# Minibinder mutations against E. coli thioredoxin 2

Target, thioredoxin 2 from Escherichia coli O6:H1: MNTVCTHCQAINRIPDDRIEDAAKCGRCGHDLFDGEVINATGETLDKLLKDDLPVVIDFWAPWCGPCRNFAPIFEDVAQERSGKVRFVKVNTEAERELSSRFGIRSIPTIMIFKNGQVVDMLNGAVPKAPFDSWLNESL

Starting minibinder, 93 residues: GPSPLTDKQQKAFFSGASRIYEALEERGASPETFSEHEDFAQGLLRDPTWPGLVELLKEYPEFYELFREQMSEEFLEDFEEFRREGGGERARQ

Modelled complex:
């Protein structure tokens, strides 16, 4: 499968049976599956969406209280699902073009991408258990 | 058309909204005040136009002073220019 390095954005080909190993980027040596949430910009998002793993994006802003409260939940789930799902966040205050491109009309908005296409979205912050359930049904 | 905010103007507004949030934290504002601030900011996200902003400030008059304190000077100049032209178009409001 192909996956994008979260550090240098090089595309890496990983045998499917090695995903749970401590796979490293062939270009920069960074762990490919470190459970970290990836900050995307208008310059980086399209490449991140080329990942063969599903990509879940949290559209947020600093002025948004519920976004701040959801952030630790998003981070916990990213750690738990490392190697199975990519977790990305987009700061809509900084990335107005991305906000417009995806028609963001409220935040937080969480979108699930598969093969570069939106397959589901959730408007608003939710507790961890409903978030996990939604991911299980939509992934 | 209907006087939309440019991407630069929207960024300036939302940066000001983040400063309002910080000011509310410093003042120890109530949970209700934070909820109203979020509704104010989300309102412009849904309708990013100068008329939309004017309507939000009418709906949330309690944020007018913080808006004027926390928005950039350039943004406030653009806002006042719109208001004078809208007032010039018709001061019926």
């Amino acid at each position: 499968m192909n996956t994008v390095c979260t550090h240098c954005q090089a595309i890496n080909r990983i045998p499917d049976d090695r995903i749970e190993d401590a796979a490293k980027c062939g270009r920069c040596g960074h762990d490919l599956f470190d459970g970290e949430v990836i900050n995307a910009t208008g310059e980086t998002l399209d490449k991140l969406l080329k990942d063969d793993l599903p990509v879940v994006i949290d559209f947020w802003a600093p002025w948004c209280g519920p976004c701040r409260n959801f952030a630790p939940i998003f981070e916990d789930v990213a750690q738990e699902r490392s190697g199975k799902v990519r977790f990305v966040k987009v700061n809509t205050e900084a990335e107005r073009e991305l906000s417009s491109r995806f028609g963001i009309r409220s935040i937080p908005t969480i979108m699930i991408f598969k093969n570069g296409q939106v397959v589901d979205m959730l408007n608003g912050a939710v507790p961890k258990a409903p978030f996990d359930s939604w991911l299980n049904e939509s992934l | 058309g209907p006087s939309p905010l440019t991407d630069k103007q929207q960024k300036a507004f939302f940066s000001g909204a983040s400063r309002i949030y910080e000011a509310l934290e410093e003042r120890g504002a109530s949970p209700e005040t934070f909820s109203e601030h979020e509704d104010f900011a989300q309102g412009l996200l849904r309708d990013p136009t100068w008329p939309g902003l004017v309507e939000l400030l009418k709906e949330y008059p309690e944020f007018y002073e913080l808006f004027r304190e926390q928005m950039s000077e350039e943004f406030l100049e653009d806002f006042e220019e719109f208001r004078r032209e809208g007032g010039g178009e018709r001061a019926r409001q």

All structures and binding outcomes here were predicted by computation, and none was measured.

## 1. D7→L and Y21→R

The mutant carrying D7→L and Y21→R was predicted to bind far more weakly than the starting design. In binder helix 1, D7 had rested against target R96, and Y21 against target W63, G65 and R68. The mutant could not be placed reliably on the target, so its contacts could not explain the loss. The starting design remained the current lead.

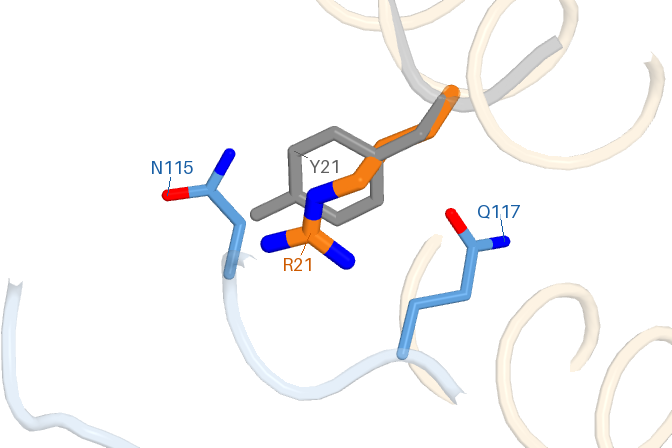
Y21→R with the old binder laid onto the new pose, showing the old side chain in gray, the new one in orange and target N115 and Q117 in blue. Throughout, dashed lines are the polar contacts of just the one model drawn; a bond that most other predictions lack is treated as absent in the text.

## 2. Y21→R and D39→N

Pairing Y21→R with D39→N gave a mutant that far outperformed the starting design in silico and became the current lead. R21 still lay against target W63 and R68, despite sharing R68's positive charge, and binder E38 gained a hydrogen bond to the backbone of target G65. Position 39, in helix 2, made no lasting target contact before or after. Removing a negative charge beside E38 may have helped that helix settle, but neither mutation was tested alone.

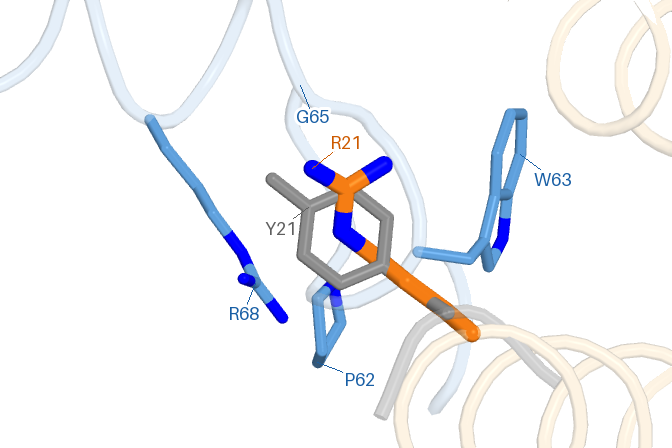
Y21→R with target P62, W63, G65 and R68.

## 3. S15→R

S15→R left predicted binding about the same and was not kept. In helix 1, the serine's hydrogen bond to target E93 gave way to a salt bridge and packing with the same residue. An exposed ion pair pays for shedding water and ordering a long side chain, which may have made this an even trade.

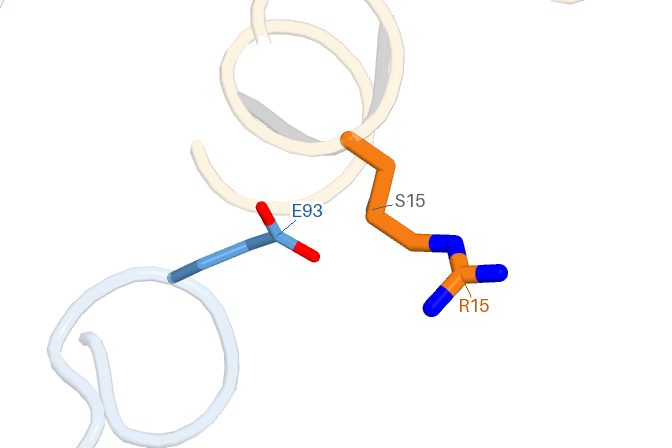
S15→R with target E93.

## 4. D7→E, R21→Y and L45→M

With D7→E, R21→Y and L45→M, the binder underperformed the current lead in silico. Position 7 left target R96 and put its negative charge near target E97. Y21 regained its original contacts, while M45 in helix 2 kept the leucine's contacts with target R105, S106 and I107 and also reached W63.

Binder Q42 gained packing too, but S18 and E38 lost their hydrogen bonds to the target backbone at W63 and G65. Those losses and the charge repulsion plausibly outweighed the extra packing.

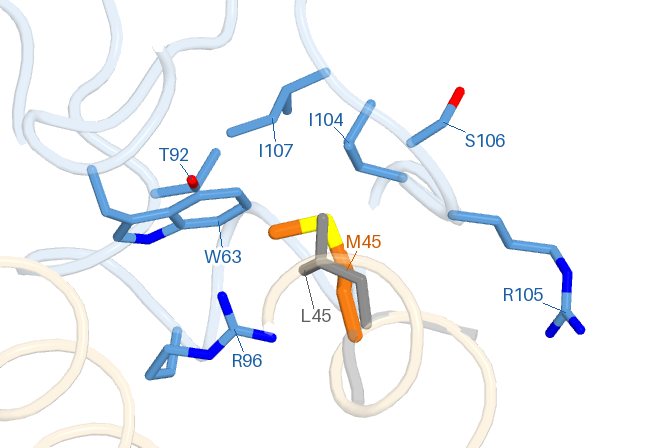
L45→M with target W63, R105, S106, I107 and nearby residues.

## 5. Q10→E and E38→V

Q10→E with E38→V was predicted to bind much more weakly than the current lead. Binder Q10 had hydrogen-bonded to target R96, while E38 had touched target C64 and bonded to the G65 backbone. No dependable binding mode emerged for the mutant. A valine side chain cannot form that hydrogen bond and is less suited to a helix, making it a possible cause, though an untested one on its own.

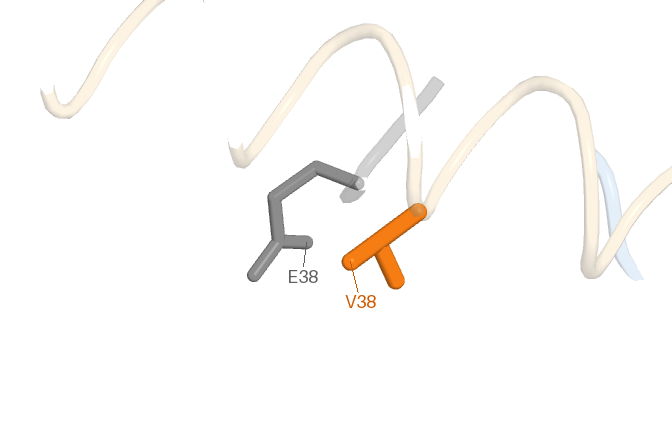
E38→V with the old binder laid onto the new pose and no target residue near enough to draw.

## 6. H37→F

The single mutation H37→F was predicted to make the binder bind more tightly, and it was carried forward. The histidine in helix 2 had only grazed target W63, whereas the phenylalanine packed against it. Binder R21 also gained a hydrogen bond to the W63 backbone. A larger, nonpolar ring probably covered the tryptophan better than the polar imidazole had.

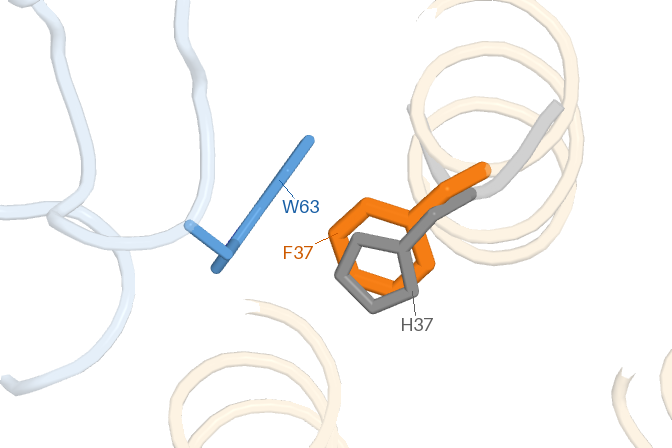
H37→F with target W63.

## 7. D7→L, R21→Y and N39→D

Combining D7→L with the reversions R21→Y and N39→D produced a mutant that underperformed the current lead in silico. L7 kept the contact with target R96 and added E97. Y21 lay against target W63 and R68 but lacked the arginine's backbone hydrogen bond, and position 39 still had no stable target contact.

In helix 2, F37 lost its packing against target W63, and E38 lost its hold on target C64 and G65. This suggested that R21, N39 or both helped seat that helix.

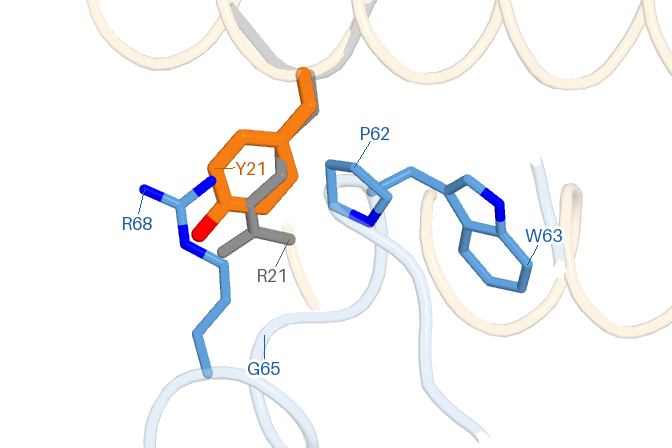
R21→Y with target P62, W63, G65 and R68.

## 8. S15→H, A41→M and R46→E

The S15→H, A41→M and R46→E mutant underperformed by a wide margin in silico. In the current lead, S15 bonded to target E93, A41 sat against target W63, and R46 met target R105 through packing and a backbone hydrogen bond. The mutant's placement was too uncertain to assign new contacts. Methionine may have crowded W63 where alanine had fitted, although the other two mutations could also have contributed.

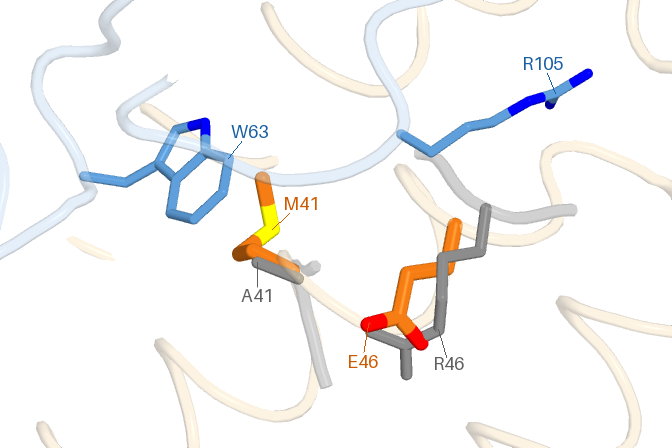
A41→M and R46→E with target W63 and R105.

## 9. Q10→E and Q70→K

Together, Q10→E and Q70→K gave a binder predicted to bind more weakly than the current lead. E10 replaced the hydrogen bond to target R96 with a salt bridge, and binder K11 came to rest against that arginine. However, binder D7 lost contact with R96, and R46 lost its backbone hydrogen bond to target R105. Position 70, in helix 4, had no persistent target contact in either form, so any effect from it was probably indirect.

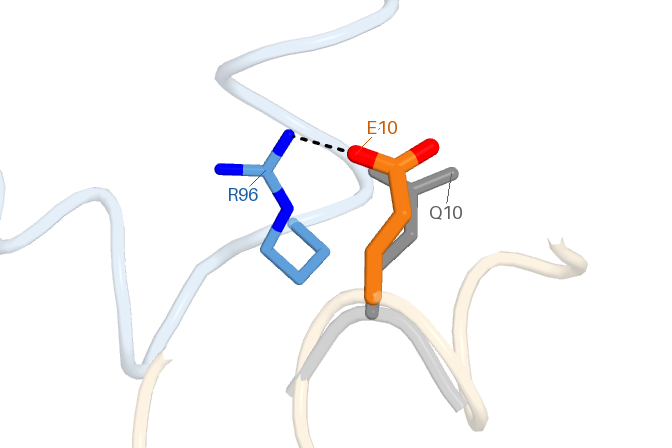
Q10→E with target R96.

## 10. P4→K, D7→L and Q10→E

The mutant with P4→K, D7→L and Q10→E slightly outperformed the current lead in silico and replaced it. E10 again formed a salt bridge with target R96, and L7 lay across both R96 and E97, where aspartate had met only R96. Position 4, in a loop, made no steady contact either way.

Leucine may have complemented E10 by avoiding a second acid near target E97. Both D7→L and Q10→E had also appeared in mutants that fared poorly, so the small gain could be credited only to the combination.

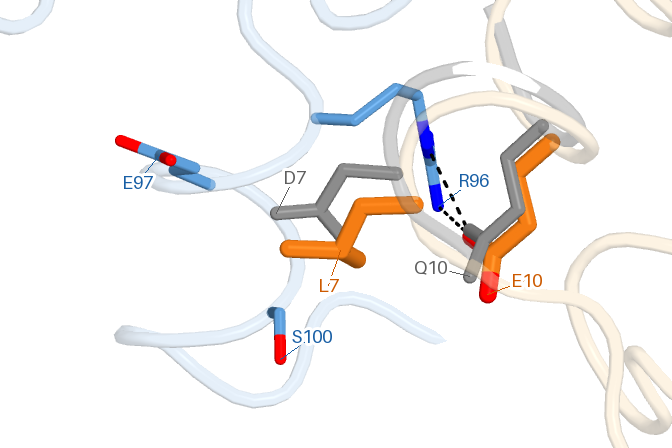
D7→L and Q10→E with target R96, E97 and S100.

## 11. S35→E, G52→A and F82→W

Adding S35→E, G52→A and F82→W made no clear difference in silico, and the current lead stood. These positions, in helices 2, 3 and 5, did not engage the target before or after. Binder Q42 gained packing against target I107, while F14 lost contact with target E93 and R21 lost its bond to the W63 backbone. These shifts may have offset one another.

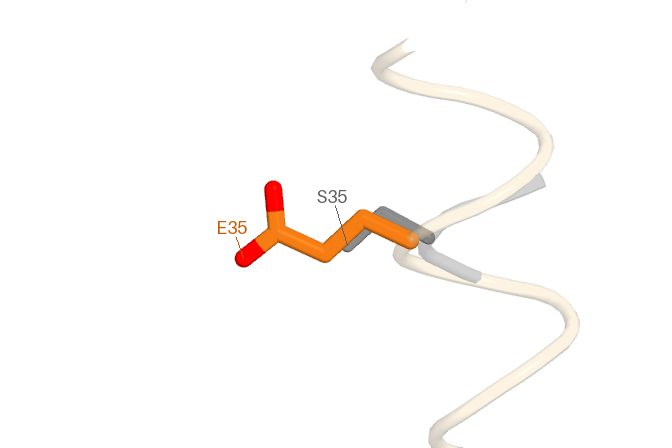
S35→E, with no target residue near enough to draw.

## 12. F82→W

On its own, F82→W roughly matched the current lead in silico and was not retained. Neither aromatic residue made a lasting target contact from helix 5, consistent with the larger ring adding nothing to the interface.

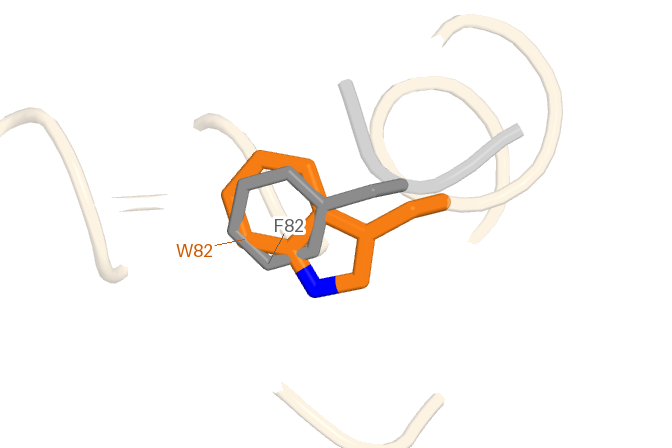
F82→W, with no target residue within drawing range.

## 13. S18→D, R21→Y and R46→Q

With S18→D, R21→Y and R46→Q, the binder was predicted to bind far more weakly than the current lead, and no trustworthy complex was obtained. All three original residues had made hydrogen bonds to the target: S18 to E93 and the W63 backbone, R21 to that same backbone, and R46 a backbone bond to R105. Aspartate at 18 would remove a hydrogen-bond donor and put a negative charge beside E93. That may explain why the drop exceeded those of the earlier R21→Y mutants, though S18→D was not isolated.

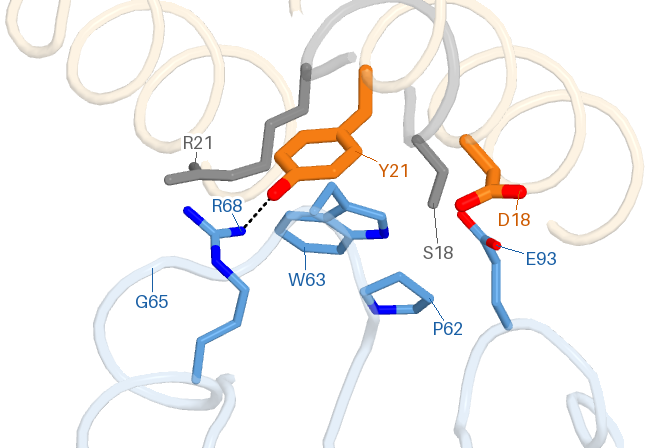
R21→Y and S18→D with target P62, W63, G65, R68 and E93.

## 14. E62→Q

Predicted binding was essentially unchanged by E62→Q, so the current lead stayed. Binder position 62, in helix 4, had no stable target contact as either acid or amide, and its charge appeared to matter little.

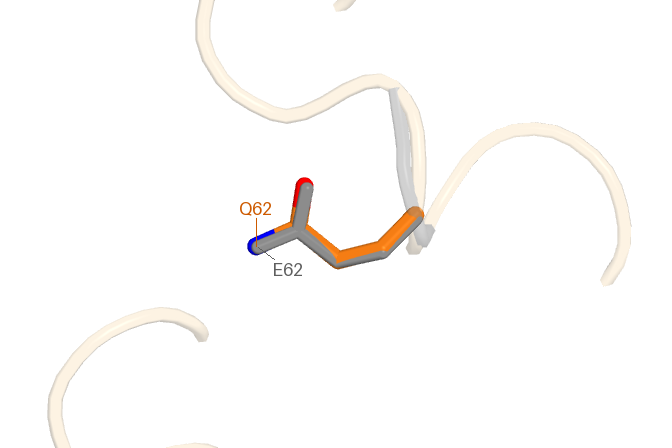
Binder E62→Q, with no target residue close enough to show.

## Final design

The best design was mutant 10, which was predicted to bind far more tightly than the starting design, with a confidently modelled interface. It carried P4→K, D7→L, Q10→E, Y21→R, H37→F and D39→N.

Final sequence: GPSKLTLKQEKAFFSGASRIREALEERGASPETFSEFENFAQGLLRDPTWPGLVELLKEYPEFYELFREQMSEEFLEDFEEFRREGGGERARQ

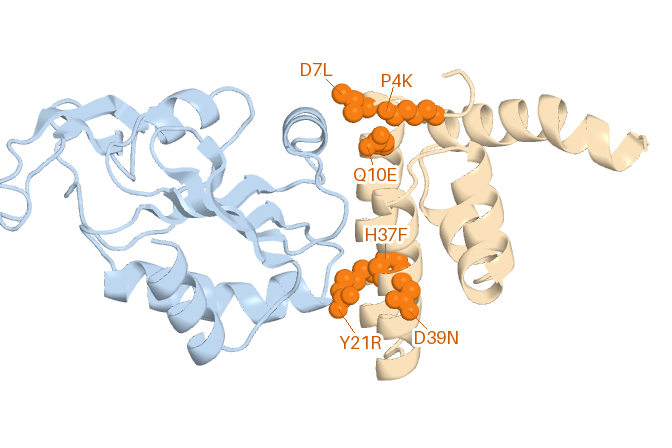
The final complex, with the target in pale blue, the binder in pale orange and side chains that differ from the start as orange spheres.

## What the target wanted from a binder

The predictions favored enclosing target W63 between two binder helices, with aromatic rings at 14 and 37, small alanines at 17 and 41, and a hydrophobic L45 extending to target R105, S106 and I107. H37→F was the only gain traced to a single mutation. Around this core, the best models used polar side chains to hydrogen-bond to the target backbone: S18 and R21 to W63, E38 to G65, and Q42 to I107. R21 was favored in company with a neutral N39.

At the edges, binder S15 and S18 bonded to target E93, E25 paired with target R68, and R46 kept a backbone bond to target R105. A nonpolar L7 and acidic E10 at target R96 were slightly favored in combination with K4.

The predictions argued against an acid at 18, valine at 38, bulk at 41 and replacing R46, though each was tried only alongside other mutations. Extra packing or a new salt bridge did not rescue several mutants that lost backbone hydrogen bonds, and mutations at 35, 52, 62 and 82 offered no predicted benefit.